The target is a CBS domain-containing protein from Bacteroidota. The site on it combines helix, strand and loop, with charged side chains beside hydrophobic ones.

Target sequence: MTHQKDKTVLTLLKIDNLIETDFLPVRPEMNLQMMVDTVARSHRNLFPVVDDKGMLLGVVLLDDIRNIMFRSDLYPKMHVRTFMSRPPAVIEKEQKMDEVMKAFDRTNAWNLPVVENGRYIGFVSKSKIFNSYRRVLKHYCDD

The starting design, a helical minibinder of 94 residues: MDSPELREAYRELSEIRERLERLLERGASDEEIRRELARVFEIQEAIRPLLSPEDAELLEAQRRVAARNIAAGDPARAGRLFADQFGVLAASRQ

Modelled complex:
């Protein structure tokens, strides 16, 4: 019974429904002015960097550019490729939920990118993943 | 560059940049790249008090991204970062 309930919870919990797509993508060749314009259009502090084919190359964190983003002398000189970072983990769209939760524990990240064969899909948040798991588990454990 | 300390630091950083470019081209080990980056960080810390507030802010931004890439297990990206950005720090003002 316990083993069967654990499998049932895992099969009911699909990351597809938890993927957030309101992060604004940027390109590695964009300069700092274009990056700042993108920040102004977003309520997010995290930006995926993608290539021409939509493949995930990295991320830009607002924290990493906050102290230079108003330096207009740098706007034409700096490009996204020079201030993007490797994400601490990458989630595959078909990845099992327990593996996704372990990735959040391992990295202490709040958001992790989701890809399908390297192609950027969106992000999942730690809070939504854990809250969704907890809600589904409660439903099955109460019976 | 008026300060002898700054002039010497930029000369050494330029030499490191050249070494990093060669290491990256031949696919050198992470350990070799980390060693060069450790020297970069030492020099940058030593010259920080000699920099204008504007140049110190740029230096901090560059160091933050480099450190994040190293922590993510990608010192090669951090090395490429330094090599690409070297001239921006030295010529960030008119």
């Amino acid at each position: 019974m316990t083993h069967q309930k654990d499998k049932t919870v895992l099969t009911l919990l699909k990351i597809d429904n938890l993927i957030e797509t309101d992060f604004l993508p940027v390109r590695p060749e964009m300069n700092l002015q274009m990056m700042v314009d993108t920040v102004a259009r977003s309520h997010r502090n995290l930006f995926p960097v993608v290539d021409d084919k939509g493949m995930l190359l990295g991320v830009v964190l607002l924290d990493d550019i906050r102290n230079i983003m108003f330096r207009s002398d740098l706007y034409p000189k700096m490009h996204v490729r020079t201030f993007m970072s490797r994400p601490p983990a990458v989630i595959e769209k078909e990845q099992k939920m327990d593996e996704v939760m372990k990735a959040f524990d391992r990295t202490n990240a709040w958001n992790l990118p989701v890809v399908e064969n390297g192609r950027y899909i969106g992000f999942v948040s730690k809070s939504k993943i854990f809250n969704s798991y907890r809600r589904v588990l409660k439903h099955y454990c109460d019976d | 560059m008026d300060s002898p300390e700054l002039r010497e630091a930029y000369r050494e950083l330029s030499e490191i940049r050249e070494r990093l470019e060669r290491l990256l081209e031949r696919g050198a080990s992470d350990e070799e790249i980390r060693r060069e980056l450790a020297r970069v960080f030492e020099i940058q810390e030593a010259i920080r008090p000699l920099l204008s507030p504007e140049d110190a802010e740029l230096l901090e931004a560059q160091r933050r991204v480099a450190a994040r890439n190293i922590a993510a297990g990608d010192p090669a990206r951090a090395g490429r970062l330094f090599a690409d950005q070297f001239g921006v720090l030295a010529a960030s003002r008119q």

All structures, and every rise or fall in binding, come from computation and have not been checked by experiment. Each design is made from the running best and compared with it. Residues belong to the binder unless marked as the target's.

## Design 1

What do E57→I and A72→Q do in helix 3, where E57 grazes target N67 and I68 and A72 rests on target R86? Computed binding drops sharply, and the starting design stays. No reliable binding arrangement emerges, so neither change can be singled out.

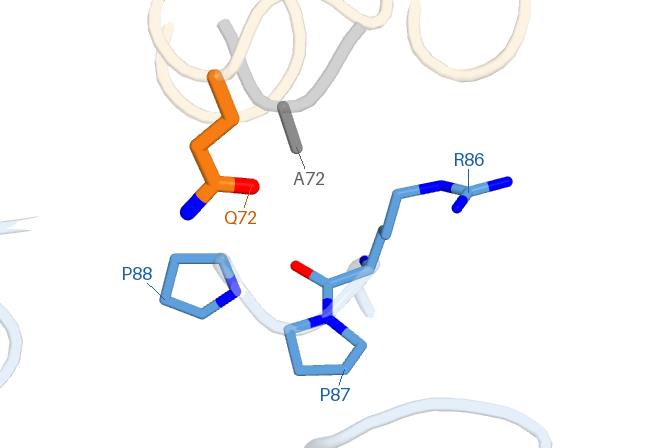
A72→Q near target R86, P87 and P88, with the old side chain gray, the new one orange and target residues blue. Each close-up shows one of several predicted models, with close polar atoms joined by dashes; only those that persist from model to model count as bonds in the text.

## Design 2

N69 and R77 hydrogen-bond to the target backbone at R86 and L57, respectively, so what follows from N69→W with R77→M? The design ranks worse and cannot be placed with confidence. Losing polar groups suited to that backbone is a plausible cause.

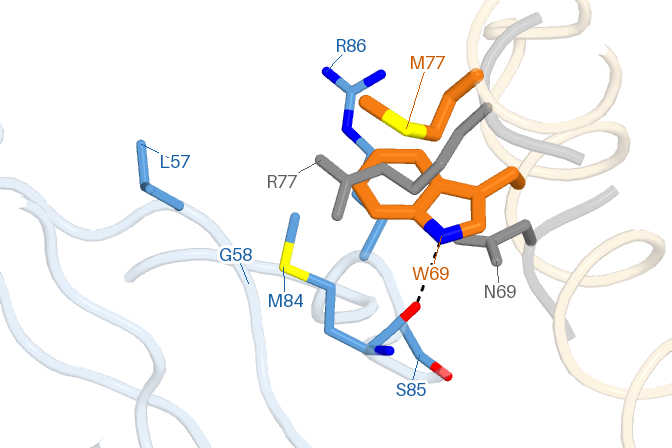
N69→W and R77→M beside target L57, G58 and M84 to R86.

## Design 3

How does L81→T fare in helix 4, where the leucine lies against target T82? It gives a far better predicted binder, the new running best. T81 touches the same residue, so the contacts do not explain the gain, though a smaller, polar side chain may suit that polar neighbour.

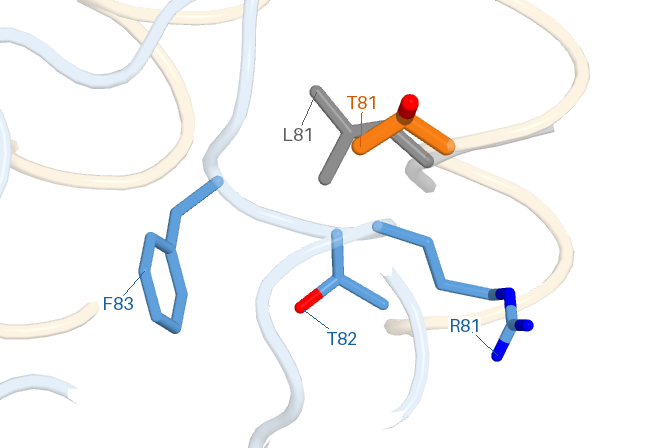
L81→T with target R81, T82 and F83.

## Design 4

What if Q62→A, at a position without lasting target contact, accompanies A72→L, next to target R86? Computed binding goes up, and both changes carry forward. L72 reaches target P88 as well as R86, and N69 gains a hydrogen bond to the backbone of target M84, although D74 loses a salt bridge to target R86. Leucine's added hydrophobic contact may help, but it is not tested alone.

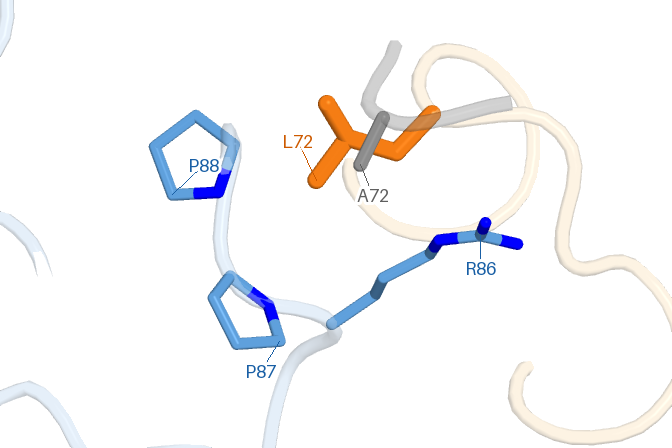
A72→L with target R86, P87 and P88.

## Design 5

N69 bonds to the backbone of target M84 and R86, while L72 covers target R86 and P88. What comes of N69→V with L72→Q? The pair ranks far worse, with no dependable model of the complex. Valine's side chain cannot hydrogen-bond, and glutamine probably suits the proline ring less well than leucine.

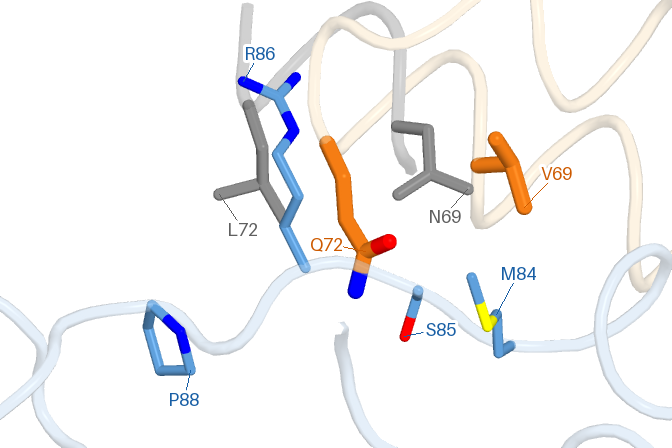
L72→Q and N69→V among target M84, S85, R86 and P88.

## Design 6

What about R68→M with L72→N, given that R68 forms a salt bridge with target D64 and a hydrogen bond with target S85, and L72 meets target R86 and P88? Computed binding falls steeply, leaving the binder's placement uncertain. The lost charge pair, the lost hydrophobic surface or both could be responsible.

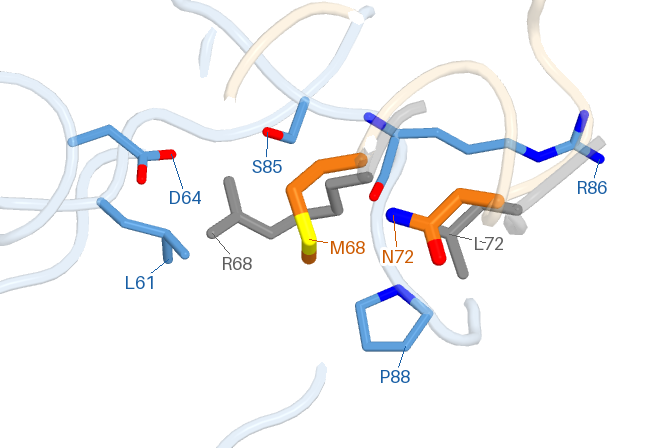
R68→M and L72→N, overlaid on the earlier design's pose, with target L61, D64, S85, R86 and P88.

## Design 7

V88 in helix 4 sits against target K77 and M78, so how does V88→L compare? It is a poorer predicted binder. Leucine keeps both neighbours, but R68 loses its hydrogen bond to target S85, suggesting that the extra bulk shifts the fit.

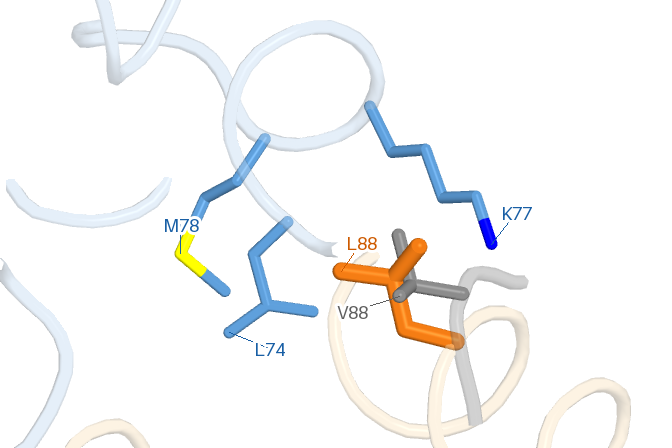
V88→L beside target L74, K77 and M78.

## Design 8

What happens when V88→L comes with V65→L, replacing a valine that touches target D64 and F83? This design ranks far worse than the running best and finds no convincing fit. Since V88→L alone costs less, position 65 may have little room for a longer side chain.

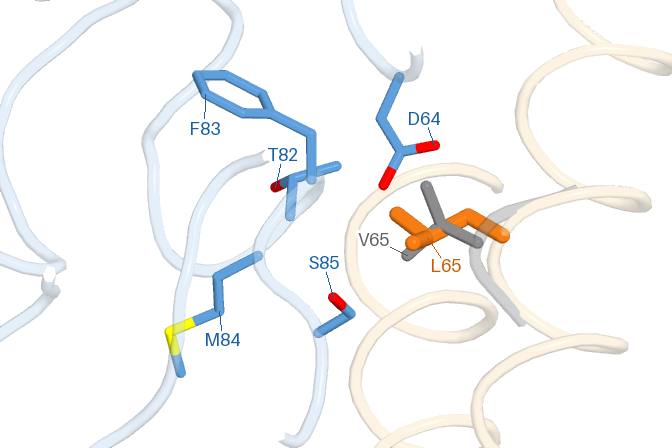
V65→L with target D64 and T82 to S85.

## Design 9

R77 bonds to the backbone of target L57 and lies along target M84, S85 and R86. What does R77→E do? Computed binding goes down a long way, and the complex is no longer modelled reliably. Glutamate is shorter, oppositely charged and unable to donate that hydrogen bond, which likely explains the loss.

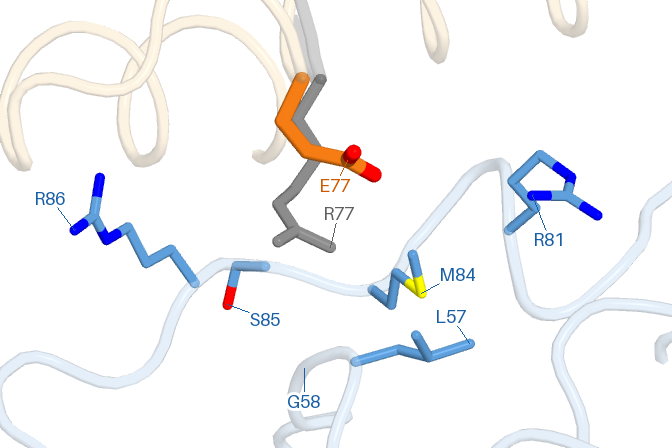
R77→E among target L57, G58, R81 and M84 to R86.

## Design 10

Where does D84→S lead, given that the aspartate hydrogen-bonds to target T82? The result is a much poorer predicted binder. Serine still touches target T82 but makes no hydrogen bond, so that bond appears to matter more than contact alone.

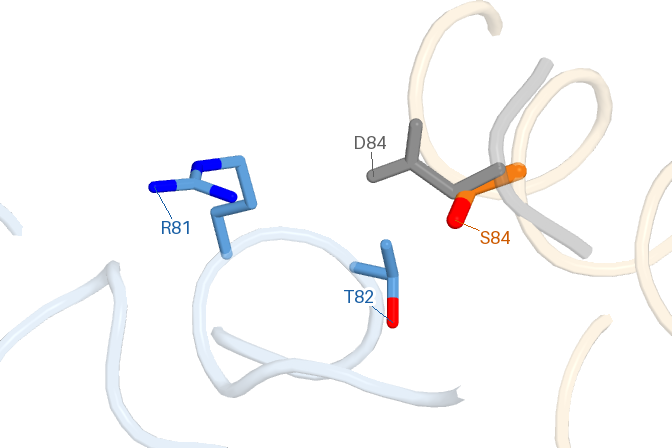
D84→S next to target R81 and T82.

## Design 11

R64 bonds to the backbone of target D63 and pairs with target D64, while R80 leans on target R81. How do R64→W and R80→G fare? They rank far worse, with no trustworthy placement. Tryptophan gives up a charge suited to this acidic patch, and glycine may loosen helix 4; either could contribute.

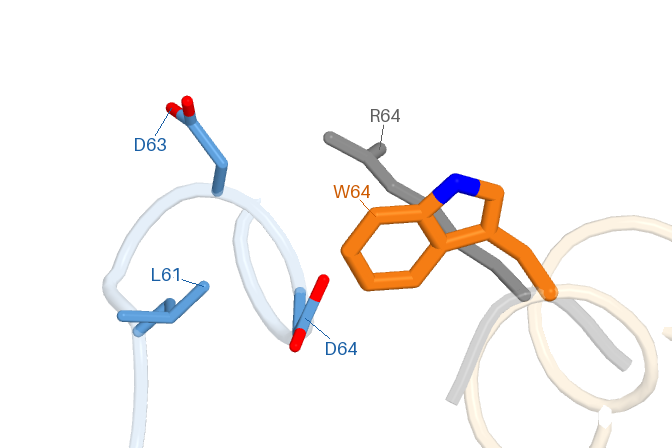
R64→W, overlaid on the earlier design's pose, with target L61, D63 and D64.

## Design 12

What is the effect of D84→W with Q85→E, where D84 bonds to target T82 and Q85 only brushes it? Computed binding drops heavily. W84 lies against target R81 and T82 without the hydrogen bond, E85 has no lasting contact, and N69 loses its bond to target M84. As with serine, the missing bond at 84 is a likely factor, though E85 may share the blame.

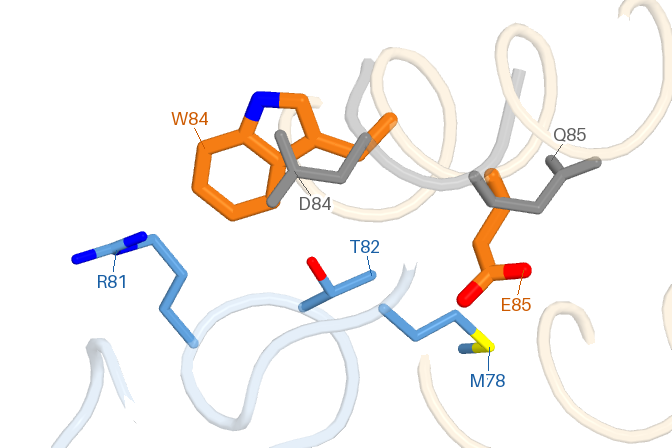
D84→W and Q85→E near target M78, R81 and T82.

## Design 13

In the loop between helices 3 and 4, D74 touches target R86. What does D74→S bring? The ranking is about the same, so the running best stands. Serine keeps the contact, and a new backbone hydrogen bond from L72 to target R86 may offset R77's lost contacts with target M84 and S85.

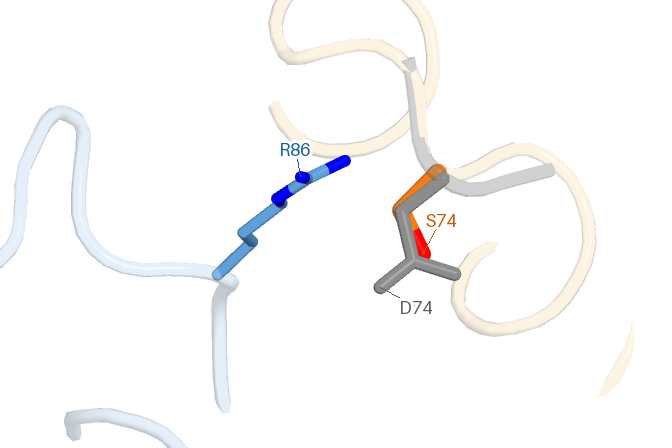
D74→S beside target R86.

## Design 14

How about D74→A, at that same contact with target R86, together with A83→I, where the alanine has no regular target partner? This design ranks better and becomes the running best. A74 still meets target R86, which gains a bond to the L72 backbone but also sits near the like-charged R77. I83 makes no steady contact. Serine at 74 produces the same bond without a gain, so the contacts leave the improvement unexplained.

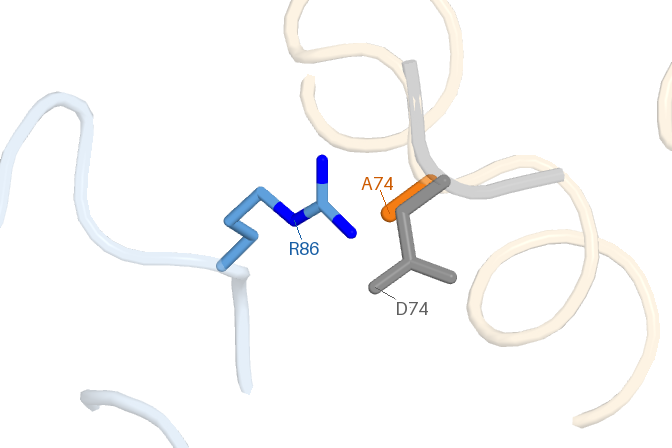
D74→A beside target R86.

## Design 15

R77 engages target L57 and R86, and R80 just skims target R81. What follows R77→S with R80→A? Computed binding goes down sharply, and no clear placement remains. Any relief from repulsion by target R86 seems outweighed by losing arginine's reach and hydrogen bond, although R80→A may contribute.

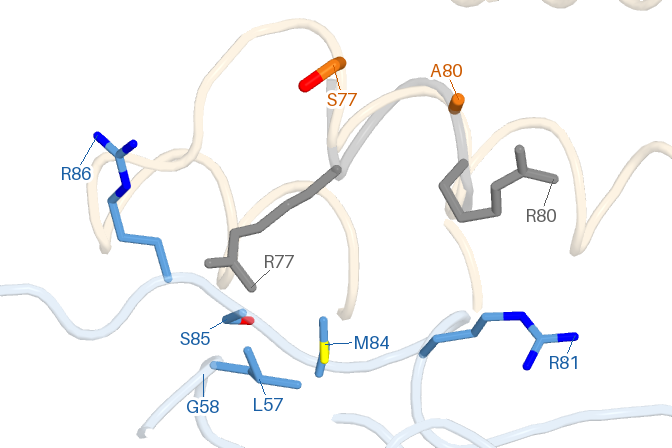
R77→S and R80→A, overlaid on the earlier design's pose, with target L57, G58, R81 and M84 to R86.

## Design 16

What does R22→A do in helix 1, where the arginine has no sustained target contact? Computed binding is essentially unchanged, and the change is not kept. Alanine makes no contact either, presumably being too distant to matter.

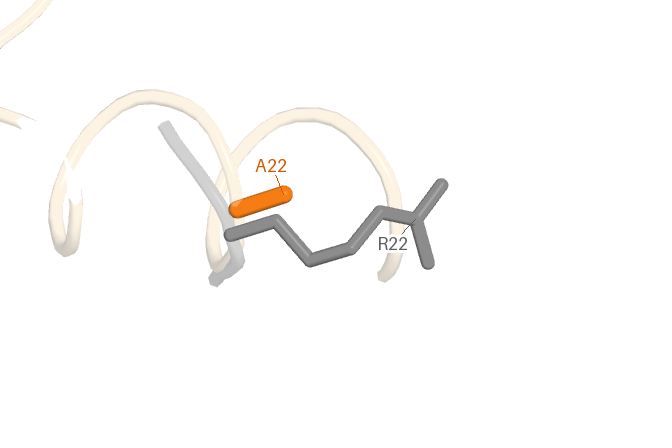
R22→A, with no target residue near enough to draw.

## What the target wants

Design 14 is the best overall and a far better predicted binder than the start, with a confidently modelled interface. It carries Q62→A, A72→L, D74→A, L81→T and A83→I.

Final sequence: MDSPELREAYRELSEIRERLERLLERGASDEEIRRELARVFEIQEAIRPLLSPEDAELLEAARRVAARNIALGAPARAGRTFIDQFGVLAASRQ

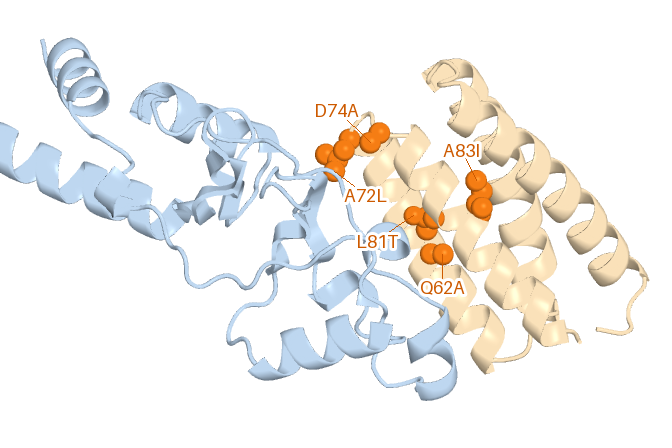
The final complex, with the target pale blue, the binder pale orange and side chains that differ from the start as orange spheres.

The predictions favor matched charges along helix 3: arginines at 64 and 68 facing target D64, and glutamate at 57 facing target R71. Hydrophobic contact comes from L58 on target L74 and M78, V65 on target F83, L72 on target R86 and P88, and V88 on target K77 and M78.

They also favor polar side chains that reach the target's backbone: N69 to target M84 and R86, R77 to target L57 and, in the final model, T81 to target T82, which also bonds to D84. Single changes support R77, T81, D84 and V88 most directly; the rest depends on paired changes or modelled contacts. Position 74 accepts small neutral residues.

The predictions argue against replacing R77 or D84 and against enlarging V88. Less certainly, they disfavor extra bulk at 65, polar amides at 72, and hydrophobic replacements for E57, R64, R68 or N69.